A helical minibinder against a phage tail protein

The target was a phage tail protein, or possibly a single domain of one, with this sequence: MIRYNELVIDGVHTSSFPFKVIVENSPPIVMKGSKTQLLEHRGISGAVMETNKHRNVMELTFKIYVVKPSEEELFQFLTLFSKEQFWMESEQLKTVRLWCYKVLVSKMIKDKNGVYEMEATFQCHPTKFFKDTDSQSFTQNGALRTKGSALAFPKLTIMGNTSTETSFTIGSQVIRLEKIESGETLVMDNNPDKPSFRTSSGKRINWSGDFLTIDSSKDKTVGVVLGTGIQSIRFEIVWGWA

The site lay across several strands and their neighbouring loops. The strands presented the nonpolar I22, V67, I109 and V115, the aromatic Y65, and the acidic E24, D111 and E117. The loops supplied M1, Y4 and many polar or charged residues, including K20, K68, K112 and N113.

The starting binder had 77 residues and met this site with two helices and the loop between them: SEEEREELRLLKENLEEEYRETLKLAKEMIKNDEASENDPDDSEAEREYNRRTIEMLIRVLRRMERKLKRLDAELRG

Backbone model:
Amino acid sequence: MIRYNELVIDGVHTSSFPFKVIVENSPPIVMKGSKTQLLEHRGISGAVMETNKHRNVMELTFKIYVVKPSEEELFQFLTLFSKEQFWMESEQLKTVRLWCYKVLVSKMIKDKNGVYEMEATFQCHPTKFFKDTDSQSFTQNGALRTKGSALAFPKLTIMGNTSTETSFTIGSQVIRLEKIESGETLVMDNNPDKPSFRTSSGKRINWSGDFLTIDSSKDKTVGVVLGTGIQSIRFEIVWGWA
Amino acid sequence: SEEEREELRLLKENLEEEYRETLKLAKEMIKNDEASENDPDDSEAEREYNRRTIEMLIRVLRRMERKLKRLDAELRG
Repeated sequence: MIRYNELVIDGVHTSSFPFKVIVENSPPIVMKGSKTQLLEHRGISGAVMETNKHRNVMELTFKIYVVKPSEEELFQFLTLFSKEQFWMESEQLKTVRLWCYKVLVSKMIKDKNGVYEMEATFQCHPTKFFKDTDSQSFTQNGALRTKGSALAFPKLTIMGNTSTETSFTIGSQVIRLEKIESGETLVMDNNPDKPSFRTSSGKRINWSGDFLTIDSSKDKTVGVVLGTGIQSIRFEIVWGWA
Repeated sequence: SEEEREELRLLKENLEEEYRETLKLAKEMIKNDEASENDPDDSEAEREYNRRTIEMLIRVLRRMERKLKRLDAELRG
């Protein structure tokens, strides 16, 4: 549970330190439906970041006050803000978390009571990601239920036993597999930053097709077809709001 | 549900504790600001920063009071 006046940065609560930290909960205009620039970019996928990073990045600024830390304690606290590529949660956003690329921290101002004031600007993916990972499993053909409105990149865990070529289909996307060894688990991670399709032990597999995407803004369900010898496919998906 | 109401009670208890701690800090800083008026060694810049912190604490306290009122109403209804 996120306490009032705190942030959760990479799983670390700002209230967990042995000194008081106050995060002033008035980020400009986020909960009023506009950071207008963020809404203008909702149709642009954050997954294509290298060319349009400044135009597709959502920025949130918090004022943070740190009360009477020791010098060592202050530097330990500041290491939270040297992190890159992490999840951030705030009390004002109950159901979503933000994927942050980095944090820009202002100069610190110290008052005579030992209170340090700083501003932290989080540069984040514009998608508001659900906090819960959705898990849907199939042991036969079925329909994957979508959520949210953003493009999603599922993680698949596949089990089966075949000595010959097989395939599975997600919507119109076909993935072909040379074979599946009994007792092996195949893991397809469609994360566009680090795509991989290997066994759980890290072995290469012979496969063809494209890494998968699911566009929840287009379809409420997506067909799942298991080819011969595929015993199960488990999906792990972090949905979001564009 | 009774589970949702228990969660609300815990939220309220945590917020009341945060309010008391924040109020204690605000009172301490106001006292220090009054002492600073009589201290010729304190600069105007130092007093300005102290007042900014006091103003922040007052804003935070007001927001907590409003949220506590909403939680009270929700727990009654």

All structures and binding outcomes described here were computed, and none was measured in an experiment. Each mutant was made from the best design so far, called the template, and compared with it.

The first mutant, M64N in the second helix, left predicted affinity about the same. Methionine had packed against the target's Y4, whereas asparagine formed a hydrogen bond with the target's N5, as did the binder's R63. Polar contacts may have compensated for the lost packing, and the starting design remained the template.

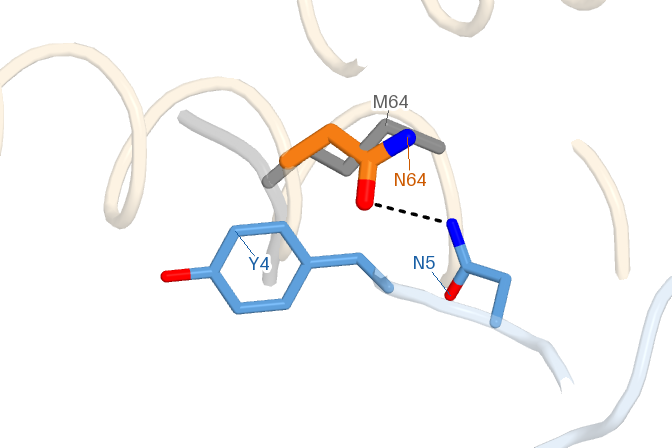
The binder's M64N change near target Y4 and N5, with the old side chain in gray, the new one in orange and target residues in blue. Here and below, any dashes link polar atoms that lie close in one sampled model; the text counts only contacts that most of the models share.

With R52E and R59E, both in the second helix, predicted affinity fell sharply. The arginines had formed salt bridges with the target's E117 and E24, respectively, and the mutant could not be placed reliably on the target. Setting acids opposite acids probably turned attraction into repulsion, although the two charge reversals could not be judged separately. Neither was kept.

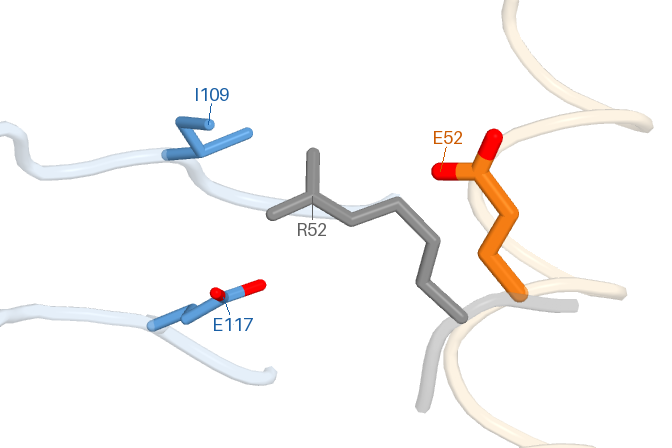
The R52E change beside target I109 and E117.

E28D, in the first helix, made no appreciable difference to predicted affinity and was not adopted. Glutamate had paired with the target's K68, but aspartate, one methylene shorter, made no lasting contact. That salt bridge therefore seemed to contribute little.

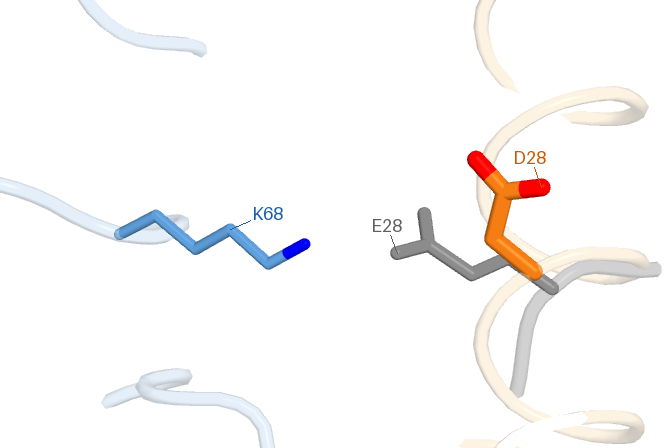
The E28D change beside target K68.

A mutant combining L25M in the first helix with R52N in the second was predicted to bind worse. Methionine preserved leucine's packing on the target's V67 and also reached its I22, while asparagine gave up the salt bridge to E117. The lost charge pair was the likelier cause, though neither change was tested alone. The template stood.

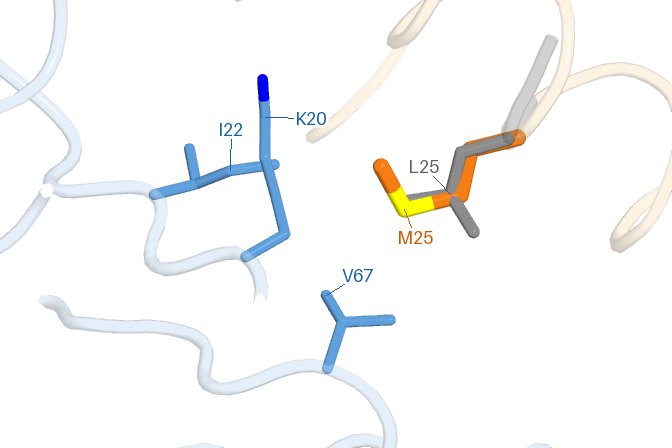
The L25M change with target K20, I22 and V67.

Predicted affinity was lower for L15F with E28G, both in the first helix, and the pair was dropped. Phenylalanine packed on the target's Y4 as leucine had, and glycine lost the link to K68. Since E28D had shed that link without penalty, glycine's poor helix propensity or the bulk of the new ring offered more plausible explanations.

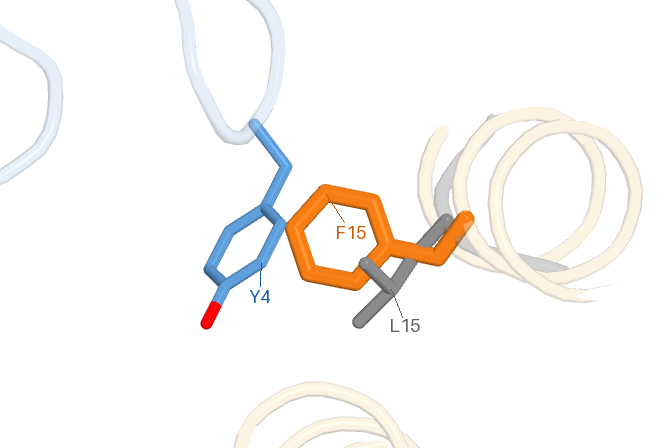
The L15F change beside target Y4.

M29Q in the first helix and M56H in the second together brought a steep fall in predicted affinity. M29 had rested on the target's N113 and V115, and M56 on its I22 and Y65. No dependable binding geometry emerged for the mutant, which was discarded. Polar replacements presumably suited these largely nonpolar patches poorly, but their separate effects were unknown.

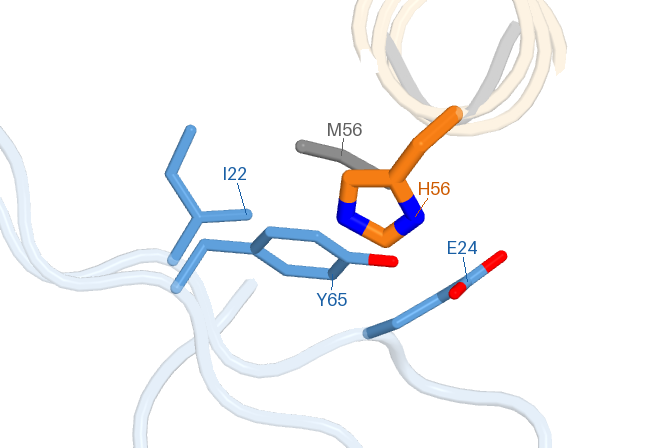
The M56H change, overlaid on the template's pose, with target I22, E24 and Y65.

The mutant carrying L15M and R63Y, one change in each helix, was predicted to bind about as well as the template and did not replace it. Methionine maintained the packing on the target's Y4. Tyrosine abandoned arginine's salt bridge with E24 and also settled against Y4, so the bridge appeared dispensable or replaceable.

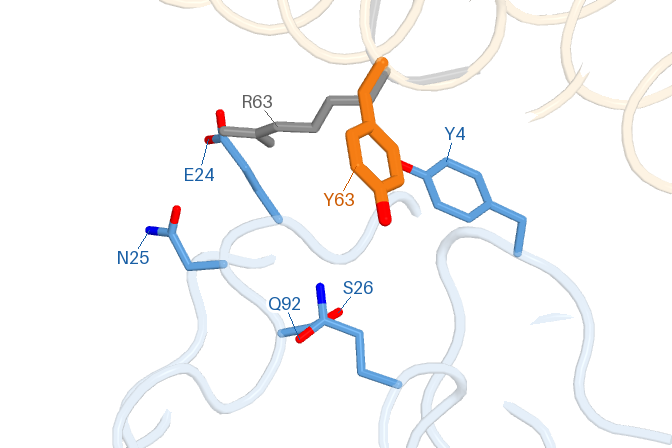
The R63Y change near target Y4, E24 and N25.

For T53Y with R63N, both in the second helix, predicted affinity held steady. Tyrosine lost threonine's hydrogen bond to the target's D111, but kept its packing on V115 and added Y65. N63 left E24 and only grazed the target's Y4 and N25. The binder's Y49 took over from R52 in contacting E117. Gains and losses may have cancelled, and neither change was retained.

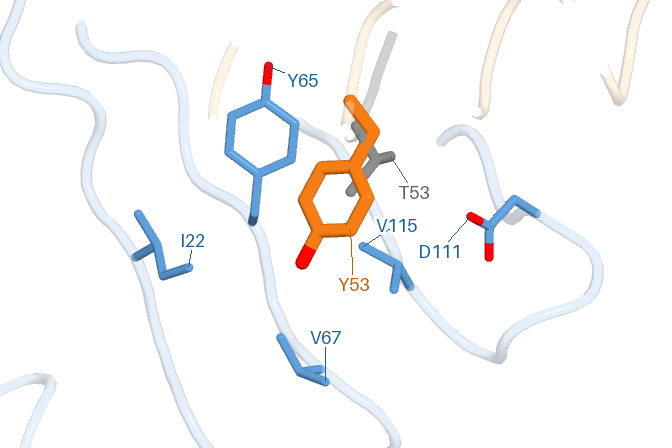
The T53Y change among target Y65, D111 and V115.

E18N in the first helix, paired with R59Y in the second, was predicted to bind far worse and was set aside. The template's salt bridges from E18 to the target's K20 and from R59 to its E24 both depended on charges that were now removed, and the mutant's position on the target was uncertain. Either loss, or both, could have been responsible.

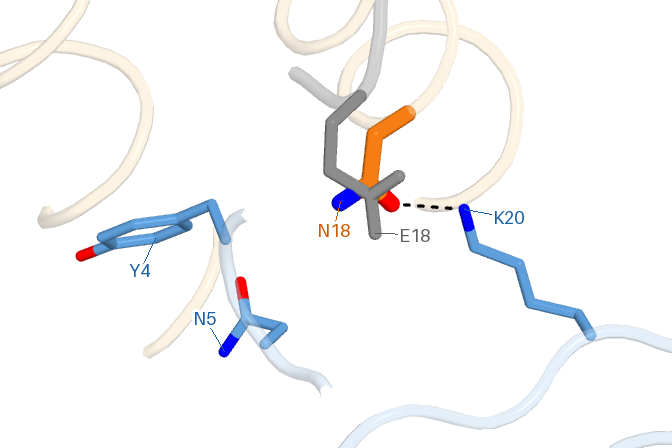
The E18N change near target Y4, N5 and K20.

Predicted affinity dropped greatly with V60P in the second helix. Valine had only brushed the target's N5, I22 and E24, yet the mutant yielded no trustworthy model of the complex. Proline lacks a backbone amide hydrogen and tends to kink helices, so it probably disturbed the support for neighbouring M56 and R59. Valine stayed.

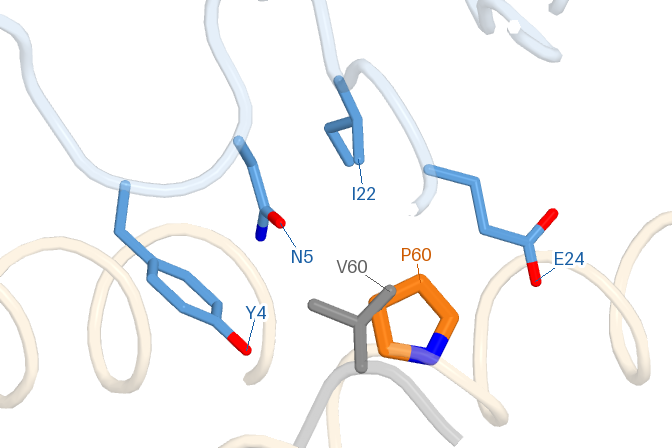
The V60P change near target N5, I22 and E24.

K67R, farther along the second helix, left predicted affinity essentially unchanged and was not carried forward. Like lysine, arginine paired with the target's E91 while lying close to the similarly charged K94. A new salt bridge between the binder's E18 and the target's R3 brought no evident benefit.

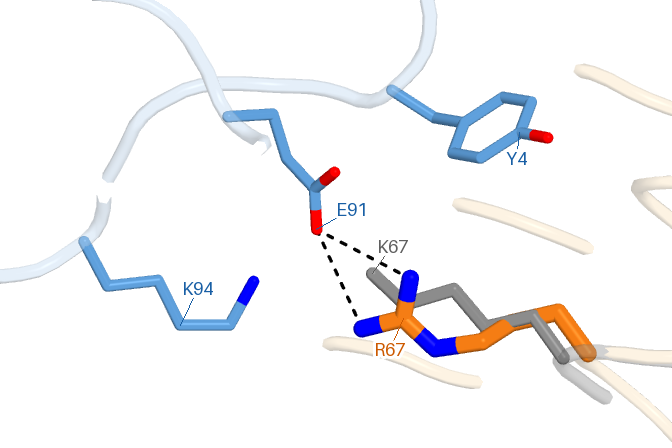
The K67R change with target Y4, E91 and K94.

When E18L and E28Y were introduced into the first helix, predicted affinity was much lower. The glutamates had paired with the target's K20 and K68, and without them no reliable bound arrangement was found. The tolerance of E28D pointed toward position 18, although a bulky tyrosine at 28 might have done its own harm. Both changes were dropped.

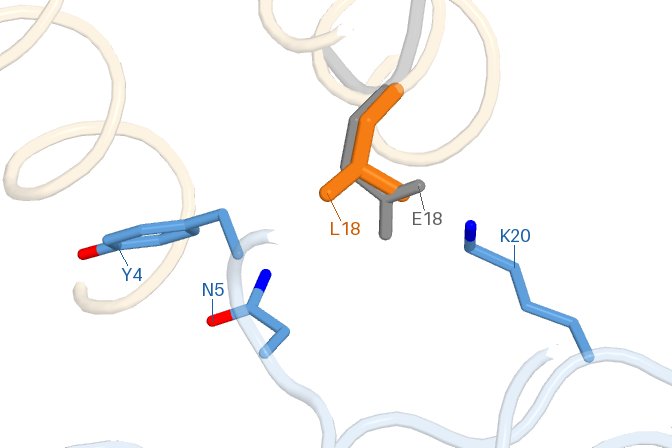
The E18L change, overlaid on the template's pose, near target Y4, N5 and K20.

With M29F alone, in the first helix, predicted affinity rose. Phenylalanine packed on the same target residues as methionine, N113 and V115, so the contacts themselves did not explain the gain. A broad, rigid ring may have covered the patch better than a flexible chain. This mutant became the template.

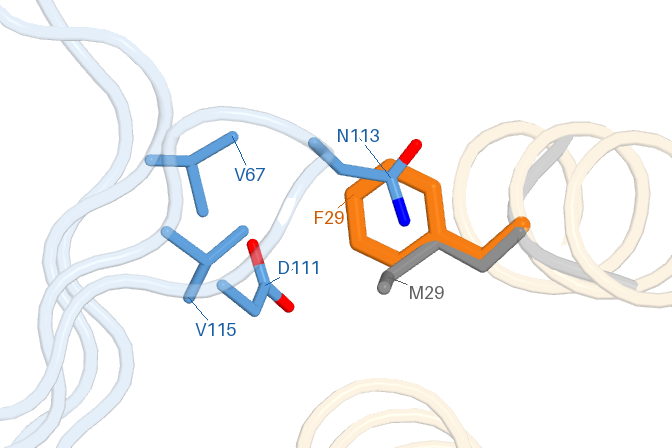
The M29F change among target V67, D111, N113 and V115.

R52Y with R59E, in the second helix, was predicted to bind much worse than the new template. Tyrosine traded the salt bridge with the target's E117 for a hydrogen bond to its K63, and E59 found no stable partner. The binder's D42 and N50 also lost contacts with the target's K112, although S36 gained one, and M56 slipped off the target's I22. Removing both arginines again seemed to unsettle the interface, and the mutant was rejected.

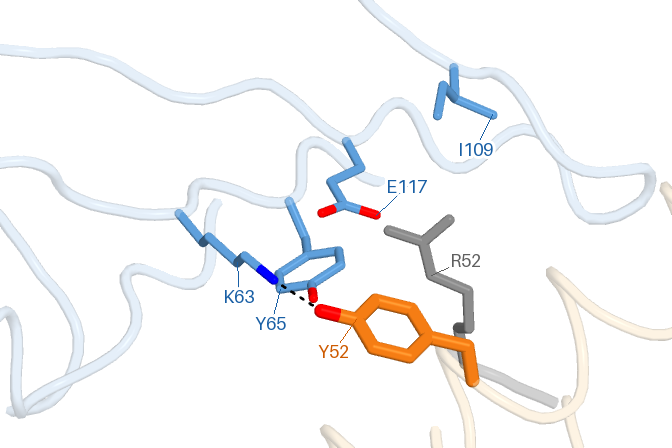
The R52Y change with target K63, Y65, I109 and E117.

Predicted affinity was higher for L8T in the first helix combined with Y49R in the second. Position 8 made no persistent contact before or after. Arginine kept tyrosine's packing on the target's I109 but not on D111. Its positive charge may have suited the nearby acidic residues, but no new salt bridge appeared, and the cause of the gain remained unclear. Both changes entered the template.

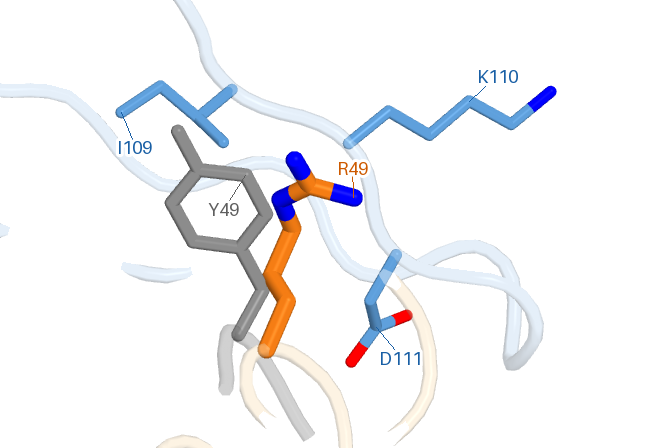
The Y49R change beside target I109, K110 and D111.

E18Q in the first helix with L57F in the second lowered predicted affinity, and neither was kept. Glutamine lay against the target's R3 instead of pairing with K20. Phenylalanine packed on the target's I22, which leucine had scarcely reached, and the binder's F29, D39 and V60 gained contacts. However, the binder's L10, E17 and E28 lost theirs with M1, R3 and K68. The added packing apparently did not offset this loosening along the first helix.

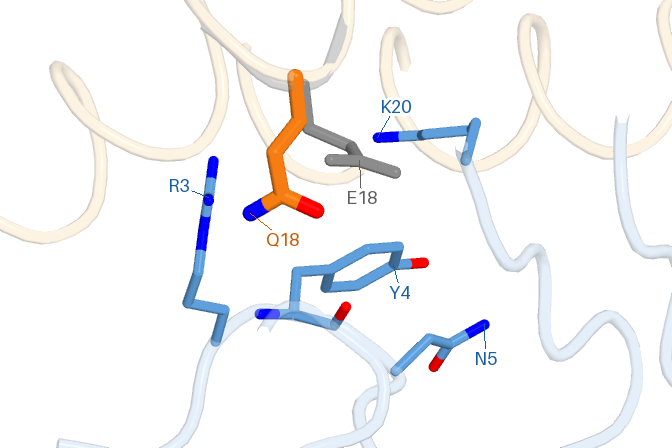
The E18Q change near target R3, N5 and K20.

The mutant with T22I in the first helix and N50M in the second was predicted to bind better. Threonine had hardly touched the target's K20, whereas isoleucine packed against the target's own I22. Methionine exchanged a hydrogen bond to the backbone of the target's K112 for packing against that residue, whose long side chain is largely hydrocarbon. Either nonpolar contact could have helped, and the two changes were carried forward together.

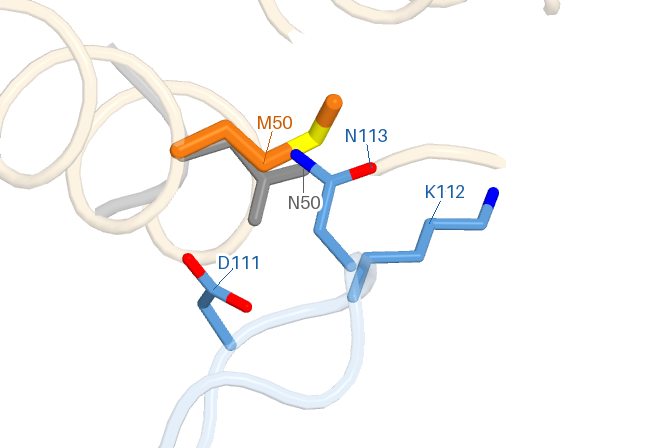
The N50M change beside target D111, K112 and N113.

For E17W and I22Y, both in the first helix, predicted affinity fell, so the template was retained. Tryptophan gave up glutamate's salt bridge with the target's R3 and made only glancing contact. Tyrosine packed on the target's K20 and I22, while the binder's E21 lost its bridge to K20. New contacts from the binder's M56 and R63 to E24 seemingly did not repay the lost charge pairs.

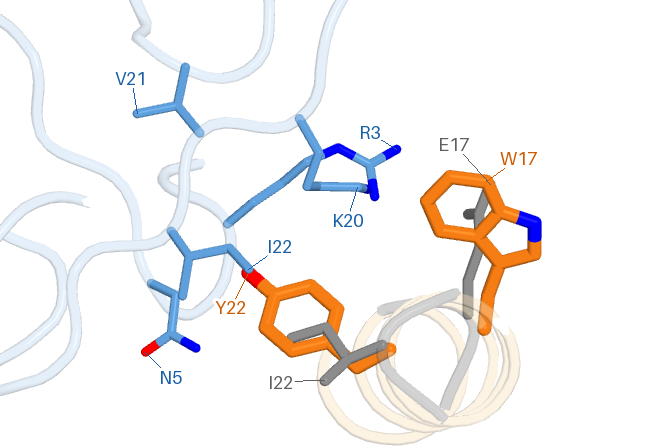
The I22Y and E17W changes with target R3, K20 and I22.

The best design thus carried L8T, T22I, M29F, Y49R and N50M. Its interface was modelled with confidence, and its predicted affinity was far higher than that of the starting binder: SEEEREETRLLKENLEEEYREILKLAKEFIKNDEASENDPDDSEAERERMRRTIEMLIRVLRRMERKLKRLDAELRG

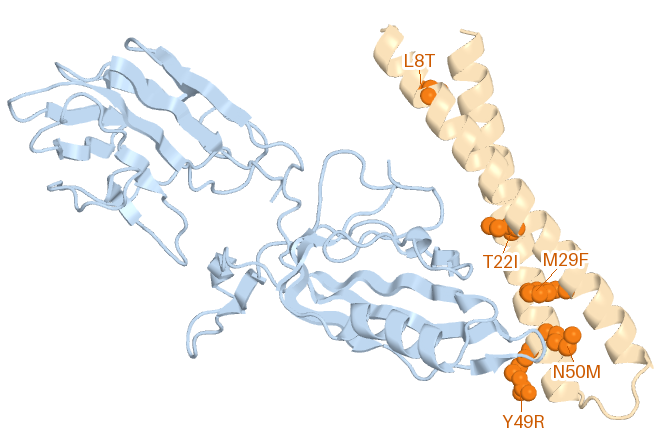
The final complex, with the target in pale blue, the binder in pale orange and side chains that differ from the start as orange spheres.

Overall, the predictions favored nonpolar packing on the target's strands, flanked by complementary charges. Phenylalanine at binder position 29, against V115 and N113, was the only improvement traced to a single change. The best design also placed I22, L25 and M56 over the target's I22, V67 and Y65, with M50 against K112 and R49 against I109, where it also bonded to the backbone of K110. Among the charges, the predictions favored arginines at 52 and 59, facing the target's E117 and E24, and glutamate at 18, facing K20. Every mutant that replaced one of these was predicted to bind worse, although each carried a second change.

Binder positions 63, 64 and 67 tolerated the substitutions tried, as did 28 when it stayed acidic. The predictions argued against acids facing the target's acidic strand residues, polar side chains at both 29 and 56, large aromatics at both 17 and 22, and proline within the second helix.